# Side-chain swaps in a nanobody designed against NATD1

The starting design was a 119-residue nanobody, modelled against protein NATD1 from Ornithodoros.

Target sequence: MSAASRYSSQPFHVEHDEKNKEFFIRLGKDKAVLQYEVVNATTLDLVHTEVPESMRGQGIAKHLAKAAFDHLVERHLKGKLTCTYLAKYARESTNPEYAKHTFL

Starting binder: EVQLVESGGGVVQPGGSLRLSCAASGSTVSNALLAWYRQAPGKQRELVALISSLGNIASADSVKGRFTISRVNAKDTVYLQMNSLRPEDTALYYCYMLTLRGGSYVDYWGQGTLVTVSS

Folding the sequences together gives this model.
Amino acid sequence: MSAASRYSSQPFHVEHDEKNKEFFIRLGKDKAVLQYEVVNATTLDLVHTEVPESMRGQGIAKHLAKAAFDHLVERHLKGKLTCTYLAKYARESTNPEYAKHTFL
Amino acid sequence: EVQLVESGGGVVQPGGSLRLSCAASGSTVSNALLAWYRQAPGKQRELVALISSLGNIASADSVKGRFTISRVNAKDTVYLQMNSLRPEDTALYYCYMLTLRGGSYVDYWGQGTLVTVSS
């Protein structure tokens, strides 16, 4: 094992549970989530992002955000950014399609 | 009325440098994503470099190490410093701004400034 693998930003496996309206990453017993509500056929409200303390410092919230924004772009959806972390993510992003698919 | 006006294009020899400027009027740029796109004859418009409202930068692989995007919010201006220019950099260069207006994101395009790299 190398020190590089311990610090590498390998893609986390983000799962999308449409029934429970969440994107999540599970590491052992711990689970980080991004939760949304369905506003209508073309619009989601991205409401809440939560990363357990045990999972912090690994960029988990950014991986969840990327998955959710990619979903909006790929499915031609609009996302209301009720979650303030996600509103900041859109402003920081170097992908202009993310901002164009969102609103406050 | 929001307008983006590019300047600084011209003819330059391979290996030379140019600095493009884009001034915005009718809107401040401080909360905007700013970018440069280019379109060569017969090709699709492509991203060259962008800078988010919070200062995060992305560049096309073909220009990394040679082109630098920067912004001066007090002047409502975005720049593209182009070094080590190559014939394949020949294109019409467009300024782009993406900003919030009324809670929704709106984009604006400039009319373009021509860069020609030839010996």

Residues are numbered sequentially along each chain, without an antibody scheme. Nothing here was measured; every structure and outcome is a prediction.

The binder sat against the target's C-terminal stretch. Its CDR2 loop covered the helical Arg91 and Glu92 and the loop residue Thr94, with binder Ser52, Ser53 and Asn56 hydrogen-bonding to the target backbone. Binder Leu33, in CDR1, rested on target Pro96. CDR3 ran from Pro96 to the terminal Leu104, with binder Asp107 forming a salt bridge to target Lys100.

Each variant carried swaps in the binder and was compared with the parent sequence, the best design up to that point.

## Asn31Asp/Ala58Lys/Leu100Gln

Binder Asn31 grazed target Arg91, Ala58 lay against target Thr94, and Leu100 met target Leu104. The predicted verdict was a large loss. No reliable pose emerged, and the three swaps could not be judged separately from this variant.

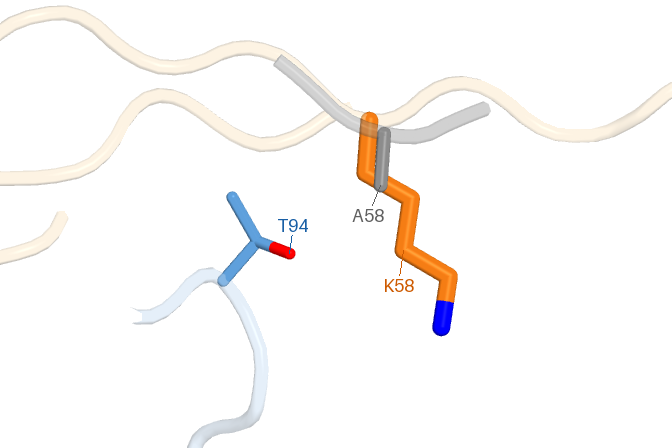
Ala58Lys beside target Thr94, with the old side chain gray, the new one orange and target residues blue. These views use one predicted model apiece and draw its polar contacts as dashes; the text goes by what most predictions agree on, which may be fewer bonds.

## Leu54Gln

Binder Leu54, in CDR2, leaned on target Lys88, Arg91 and Glu92. The variant was predicted to engage the target far less strongly than the parent sequence, and its placement was uncertain. Glutamine's polar amide may have been hard to accommodate so close to the helix, with no partner to replace the water it shed.

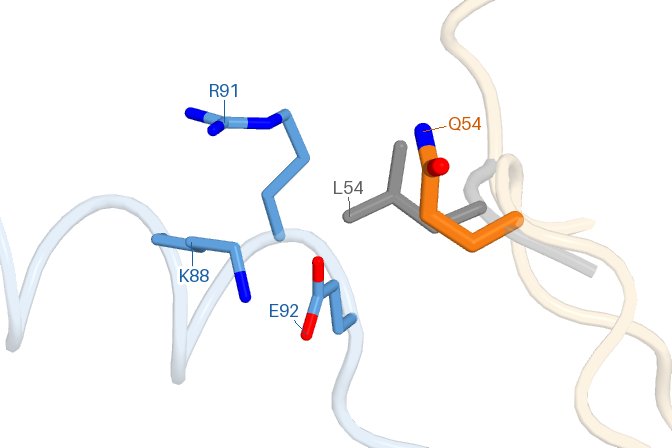
Leu54Gln with target Lys88, Arg91 and Glu92.

## Leu98Asp/Ser104Phe/Tyr105Trp

In the binder's CDR3, Leu98 touched target Pro96 and Lys100, Ser104 brushed target Phe103, and Tyr105 covered target Ala99. The prediction was a regression from the parent sequence, without a dependable pose. Burying a charge against proline could have been costly, as could adding larger rings.

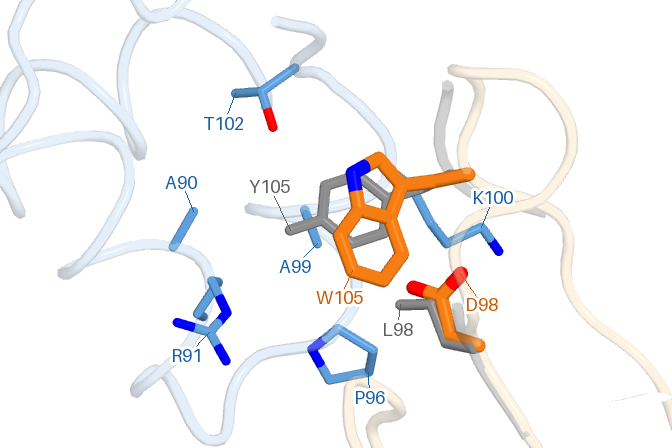
Tyr105Trp and Leu98Asp laid onto the parent's pose, with target Ala90, Arg91, Pro96, Ala99, Lys100 and Thr102.

## Leu33Ile/Ser52Gly/Gly103Pro

Binder Leu33 rested on target Pro96, Ser52 bonded to the backbone of target Glu92, and Gly103 shared a backbone hydrogen bond with target Leu104. The computed verdict was a heavy loss, with no convincing pose. Glycine lacks serine's hydroxyl and proline lacks a backbone NH, so either could have broken a hydrogen bond.

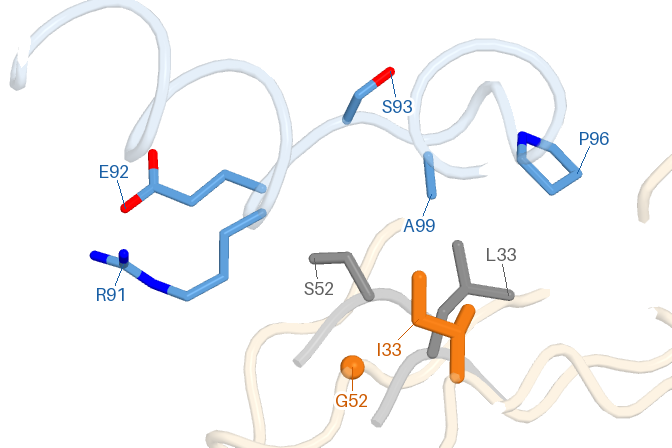
Ser52Gly and Leu33Ile with target Arg91, Glu92, Ser93, Pro96 and Ala99.

## Ala58Lys

Binder Ala58 set its methyl group against target Thr94. With this swap alone, modelled binding was much weaker than the parent's, and the binder could not be placed reliably. A long, charged side chain probably fitted poorly in that close contact.

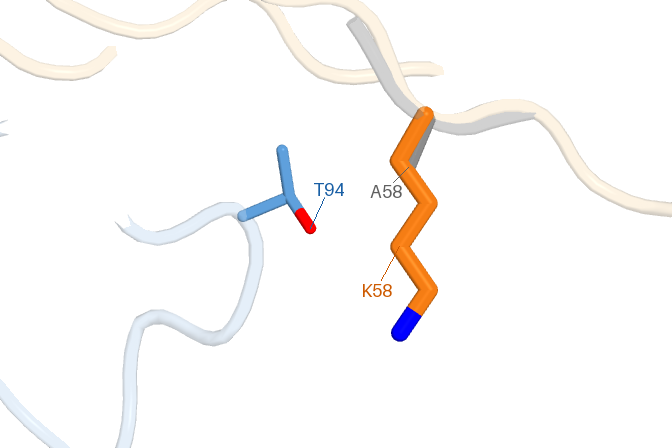
Ala58Lys superimposed on the parent's pose, beside target Thr94.

## Leu54Phe/Leu98Met/Leu100Asn

Binder Leu54 contacted target Lys88, Arg91 and Glu92, Leu98 met target Pro96 and Lys100, and Leu100 met target Leu104. The variant was predicted to be a major step backward. Nonpolar contacts across the interface had been altered together, and without a trustworthy pose no single cause stood out.

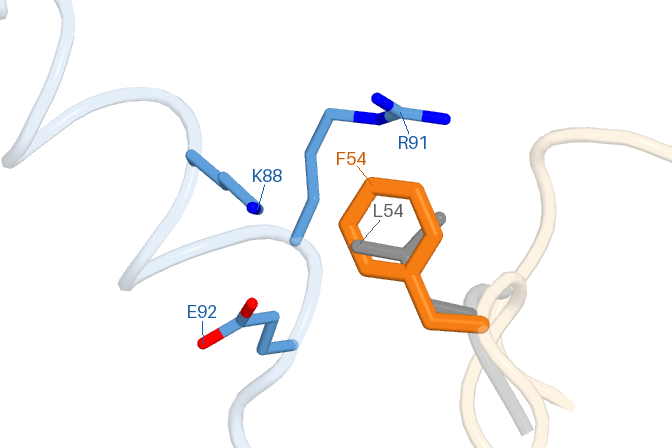
Leu54Phe laid onto the parent's pose, with target Lys88, Arg91 and Glu92.

## Leu100Gln

Binder Leu100 made a leucine-to-leucine contact with target Leu104. The predicted verdict was a large loss, and no clear pose formed. In this parent, glutamine may have given up a nonpolar contact without finding hydrogen bonds to compensate.

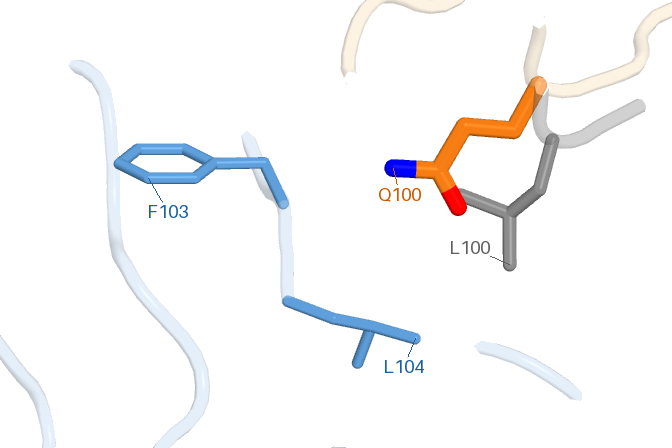
Leu100Gln with target Phe103 and Leu104.

## Leu33Phe/Ser52His/Leu98Asp

Binder Leu33 and Leu98 both touched target Pro96, Leu98 also reached target Lys100, and Ser52 bonded to the backbone of target Glu92. The variant was expected to bind far less strongly than the parent, and its position was unresolved. Crowding by the rings and a charge beside Pro96 were both plausible causes.

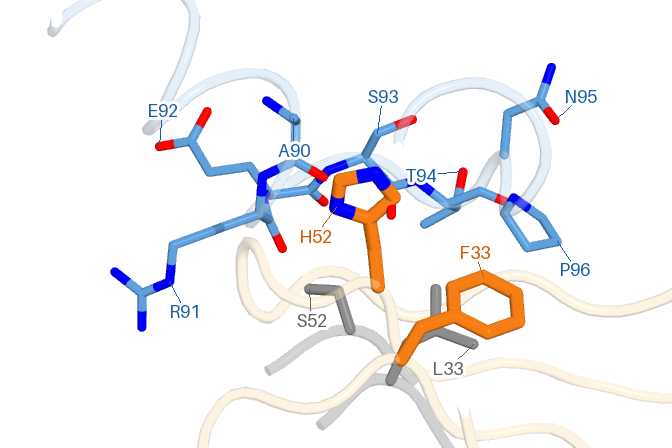
Ser52His and Leu33Phe overlaid on the parent's pose, with target Ala90 through Pro96.

## Leu54Gly/Gly103Thr/Asp107Glu

Binder Leu54 lay on target Lys88, Arg91 and Glu92, Gly103 bonded backbone to backbone with target Leu104, and Asp107 paired with target Lys100. The prediction was an improvement, and this variant became the parent sequence.

Binder Gly54 made no persistent contact. Thr103 kept the backbone bond and also packed against target Leu104, while the longer Glu107 lay along target Lys100 and retained the salt bridge. Closer CDR3 packing or relief of crowding in CDR2 might have helped, but the swaps were not separated.

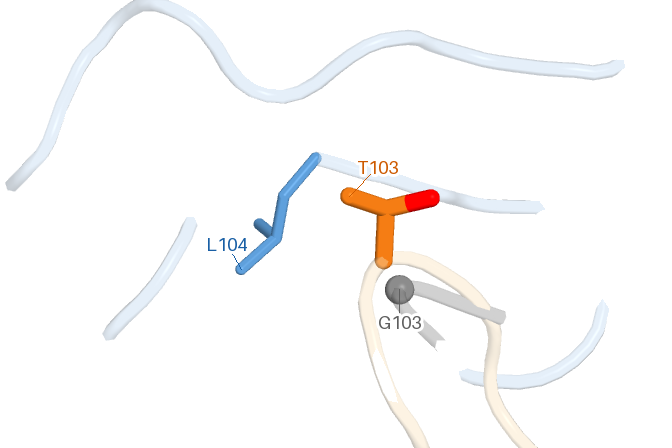
Gly103Thr beside target Leu104.

## Ala58Asn/Leu98Ile/Thr103Gly

Binder Ala58 touched target Thr94, Leu98 touched target Pro96 and Lys100, and Thr103 both bonded to and packed on target Leu104. The modelled verdict was a steep loss.

Binder Asn58 still met Thr94, but Ile98 traded Pro96 for target Ala99. Gly103 merely brushed target Phe103, and binder Leu100 also left Leu104. Binder Ser52 and Gly54 gained bonds to the backbone of target Arg91, apparently too little to offset a loosened CDR3.

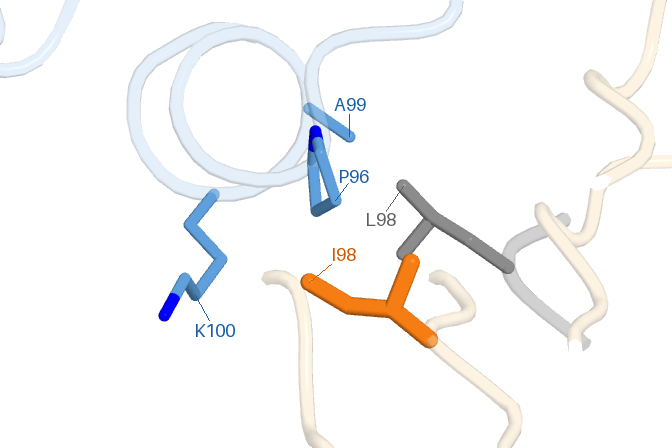
Leu98Ile with target Pro96, Ala99 and Lys100.

## Leu33Ile

Binder Leu33 sat on target Pro96. The variant was predicted to engage the target more strongly than the parent, and it was carried forward.

Ile33 packed against target Arg91 instead, and binder Ser53 gained a backbone-to-backbone bond with that residue. Isoleucine is the same size as leucine but branches nearer the backbone, which may have let CDR2 settle against the helix. The swap had earlier appeared in a losing combination, so that result had been a poor guide to its own effect.

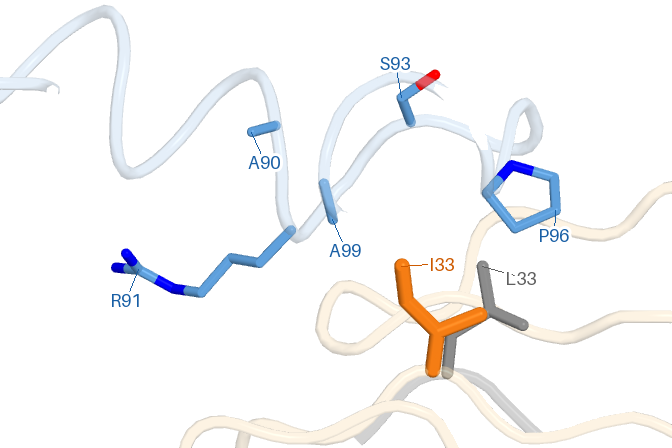
Leu33Ile with target Ala90, Arg91, Ser93, Pro96 and Ala99.

## Ala58Lys in the Ile33 parent

Binder Ala58 still faced target Thr94. The prediction was a severe regression, with no reliable pose. The same result in two different parents suggested a local problem with lysine's length or charge.

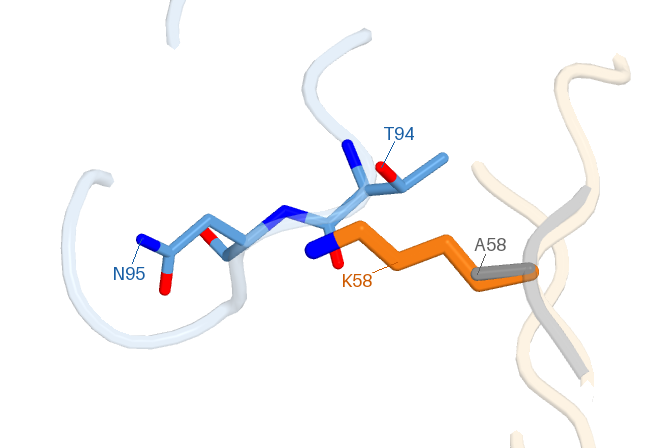
Ala58Lys laid onto the parent's pose, with target Thr94 and Asn95.

## Ser53Asn/Gly54Thr/Leu100Tyr

Binder Ser53 packed on target Arg91 and bonded to its backbone, Gly54 skimmed target Arg91 and Glu92, and Leu100 touched target Leu104. The computed verdict was a large loss, and placement was uncertain. All three side chains grew, so crowding at the CDR2 turn or the target's tail was a possible cause.

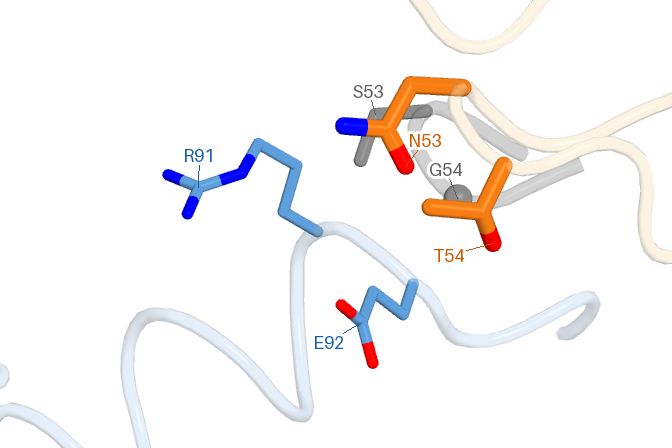
Ser53Asn and Gly54Thr with target Arg91 and Glu92.

## Ile33Trp/Thr103Gly/Glu107Asp

Binder Ile33 contacted target Arg91, Thr103 held target Leu104, and Glu107 packed and paired with target Lys100. Predicted binding was weaker than the parent's.

Trp33 spread across target Ala90, Arg91, Pro96 and Ala99 and bonded to the Ser93 backbone. Binder Ser52 and Gly54 gained bonds to Arg91, while Ser53 lost its hydroxyl bond there. Binder Gly103 and Leu100 lost their hold on Leu104, and Asp107 kept only the salt bridge. Tryptophan's wider reach apparently did not make up for the thinner CDR3 contacts.

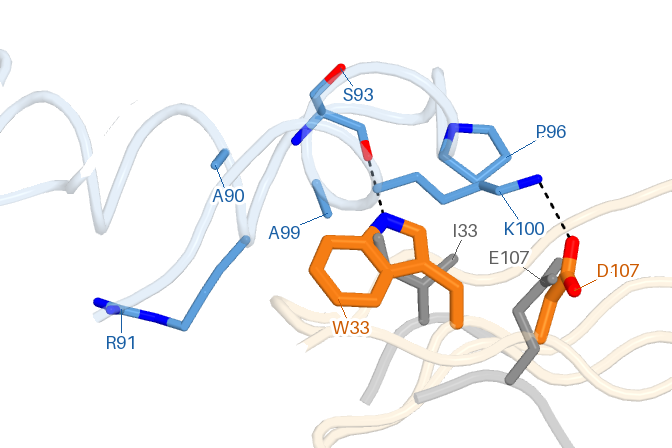
Ile33Trp and Glu107Asp with target Ala90, Arg91, Ser93, Pro96, Ala99 and Lys100.

## Leu50Arg/Ser52Thr/Ala58Thr

Binder Leu50 covered target Thr94 and Pro96, Ser52 bonded to and packed on target Glu92, and Ala58 touched Thr94. The variant was predicted to fall far below the parent, with no credible pose. Arginine brought charge to a largely nonpolar contact, and the threonines added bulk, either of which might have unseated CDR2.

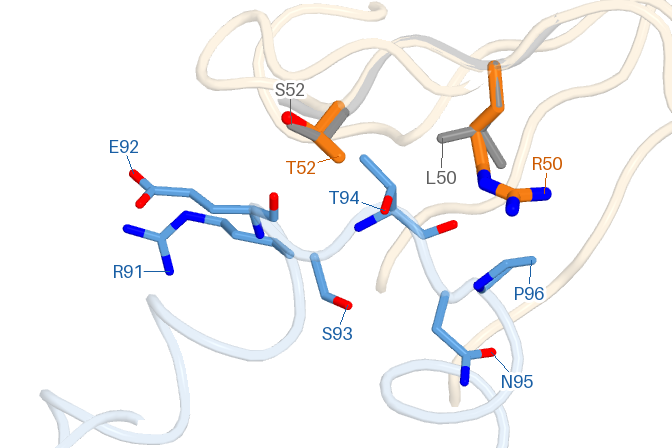
Ser52Thr and Leu50Arg superimposed on the parent's pose, with target Arg91 through Pro96.

## Ile33Met/Gly54Leu/Thr103Gly

Binder Ile33 lay against target Arg91, Gly54 lightly touched target Arg91 and Glu92, and Thr103 gripped target Leu104. The predicted verdict was a loss.

Met33 lay on target Thr94 and Pro96, Leu54 packed on Arg91 and Glu92, and Gly103 kept only its backbone bond. Binder Ser52 stopped packing on Glu92, and Ser53 lost its backbone-to-backbone bond with Arg91. CDR2 may have been nudged away from the helix, though no one swap could be blamed.

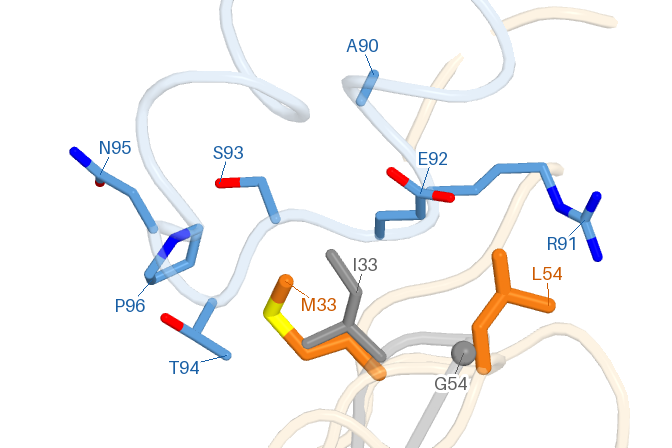
Ile33Met and Gly54Leu with target Ala90 through Pro96.

## Asn31Asp/Ser53Ala/Leu100Gln

Binder Asn31 grazed target Arg91, Ser53 packed on it and bonded to its backbone, and Leu100 met target Leu104. The variant was predicted to bind more strongly than the parent sequence and replaced it.

Asp31 formed a salt bridge with Arg91. Ala53 lacked the hydroxyl but kept the packing and backbone bond, and the backbones of binder Ser30 and Gly54 also bonded to Arg91. Gln100 bonded to the backbone of target Ala99 and Thr102. Binder Thr103 left Leu104 and bonded through its backbone to target Lys78, on a strand, while binder Tyr105 left Ala99.

Leu100Gln alone had been very costly in the starting design. Here the accumulated swaps may have positioned its amide to find partners, although its own contribution was not isolated.

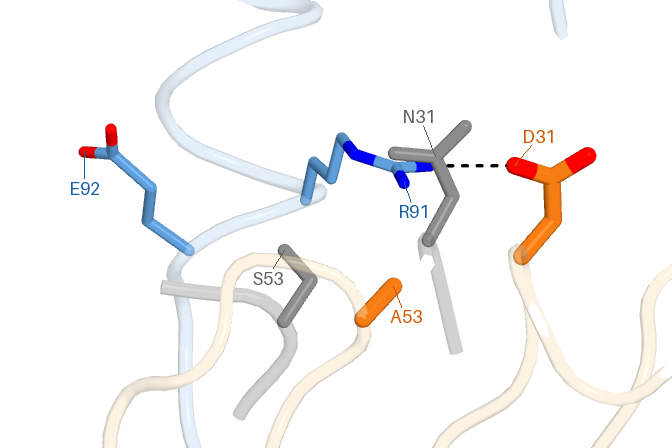
Ser53Ala and Asn31Asp with target Arg91 and Glu92.

## Ile33Phe

In this parent, binder Ile33 rested on target Pro96. The prediction was a regression from the parent sequence.

Phe33 touched target Thr94, Asn95 and Pro96. Binder Ser52 gained contact with Thr94 but stopped packing on target Glu92, and Leu50 left Pro96. Binder Ala53 gained a bond to target Arg91 as Ser30 lost one. The ring probably made room for itself by displacing well-seated neighbours.

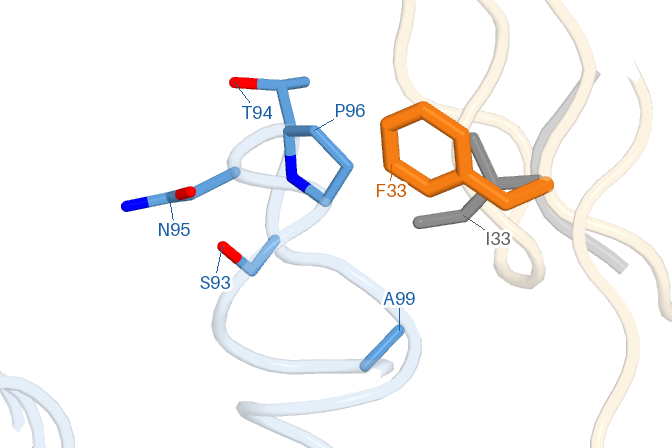
Ile33Phe with target Ser93, Thr94, Asn95, Pro96 and Ala99.

## The best design and what the target wants

The best design carried Asn31Asp/Leu33Ile/Ser53Ala/Leu54Gly/Leu100Gln/Gly103Thr/Asp107Glu. It was predicted to be far better than the start, with a confidently modelled interface.

Final binder: EVQLVESGGGVVQPGGSLRLSCAASGSTVSDAILAWYRQAPGKQRELVALISAGGNIASADSVKGRFTISRVNAKDTVYLQMNSLRPEDTALYYCYMLTQRGTSYVEYWGQGTLVTVSS

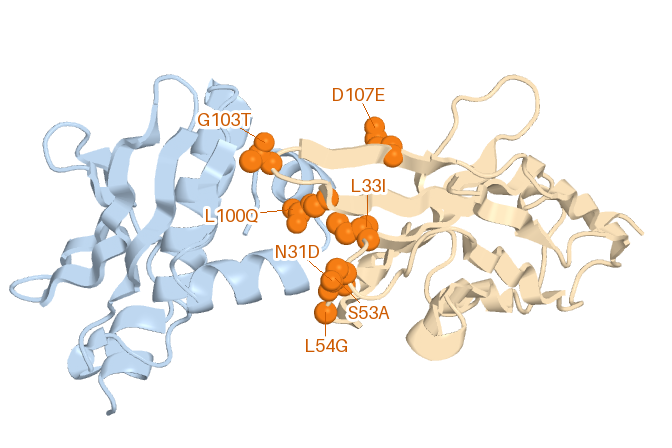
The whole final complex, with the target pale blue, the binder pale orange and side chains that differ from the start as orange spheres.

Around target Arg91 and Glu92, the predictions favored an acidic partner and a close-fitting backbone. Binder Asp31 supplied the charge, small Ala53 and Gly54 bonded backbone to backbone with Arg91, and Ser52 and Asn56 offered polar side chains to the target backbone.

Over target Thr94 and Pro96, they favored modest nonpolar side chains: binder Ile33, Leu50, Ala58 and Leu98. Isoleucine at position 33 was the only swap predicted to help on its own.

Toward the target's tail, they favored binder Glu107 paired with target Lys100, Tyr105 packed against that lysine, and Thr103 beside target Lys78 and Phe103. Every variant that restored glycine at binder position 103 fared worse, though always with other swaps. Binder Gln100 suited the backbone of target Ala99 and Thr102 only in the final setting.

The predictions argued most directly against binder Lys58, Gln54 and Phe33, and against Gln100 in the unmodified starting design. Charges at binder positions 50 and 98 and extra bulk at 52 appeared only in losing combinations, so those warnings were less certain. Overall, they favored a snug fit that preserved backbone hydrogen bonds over larger side chains that touched more of the target.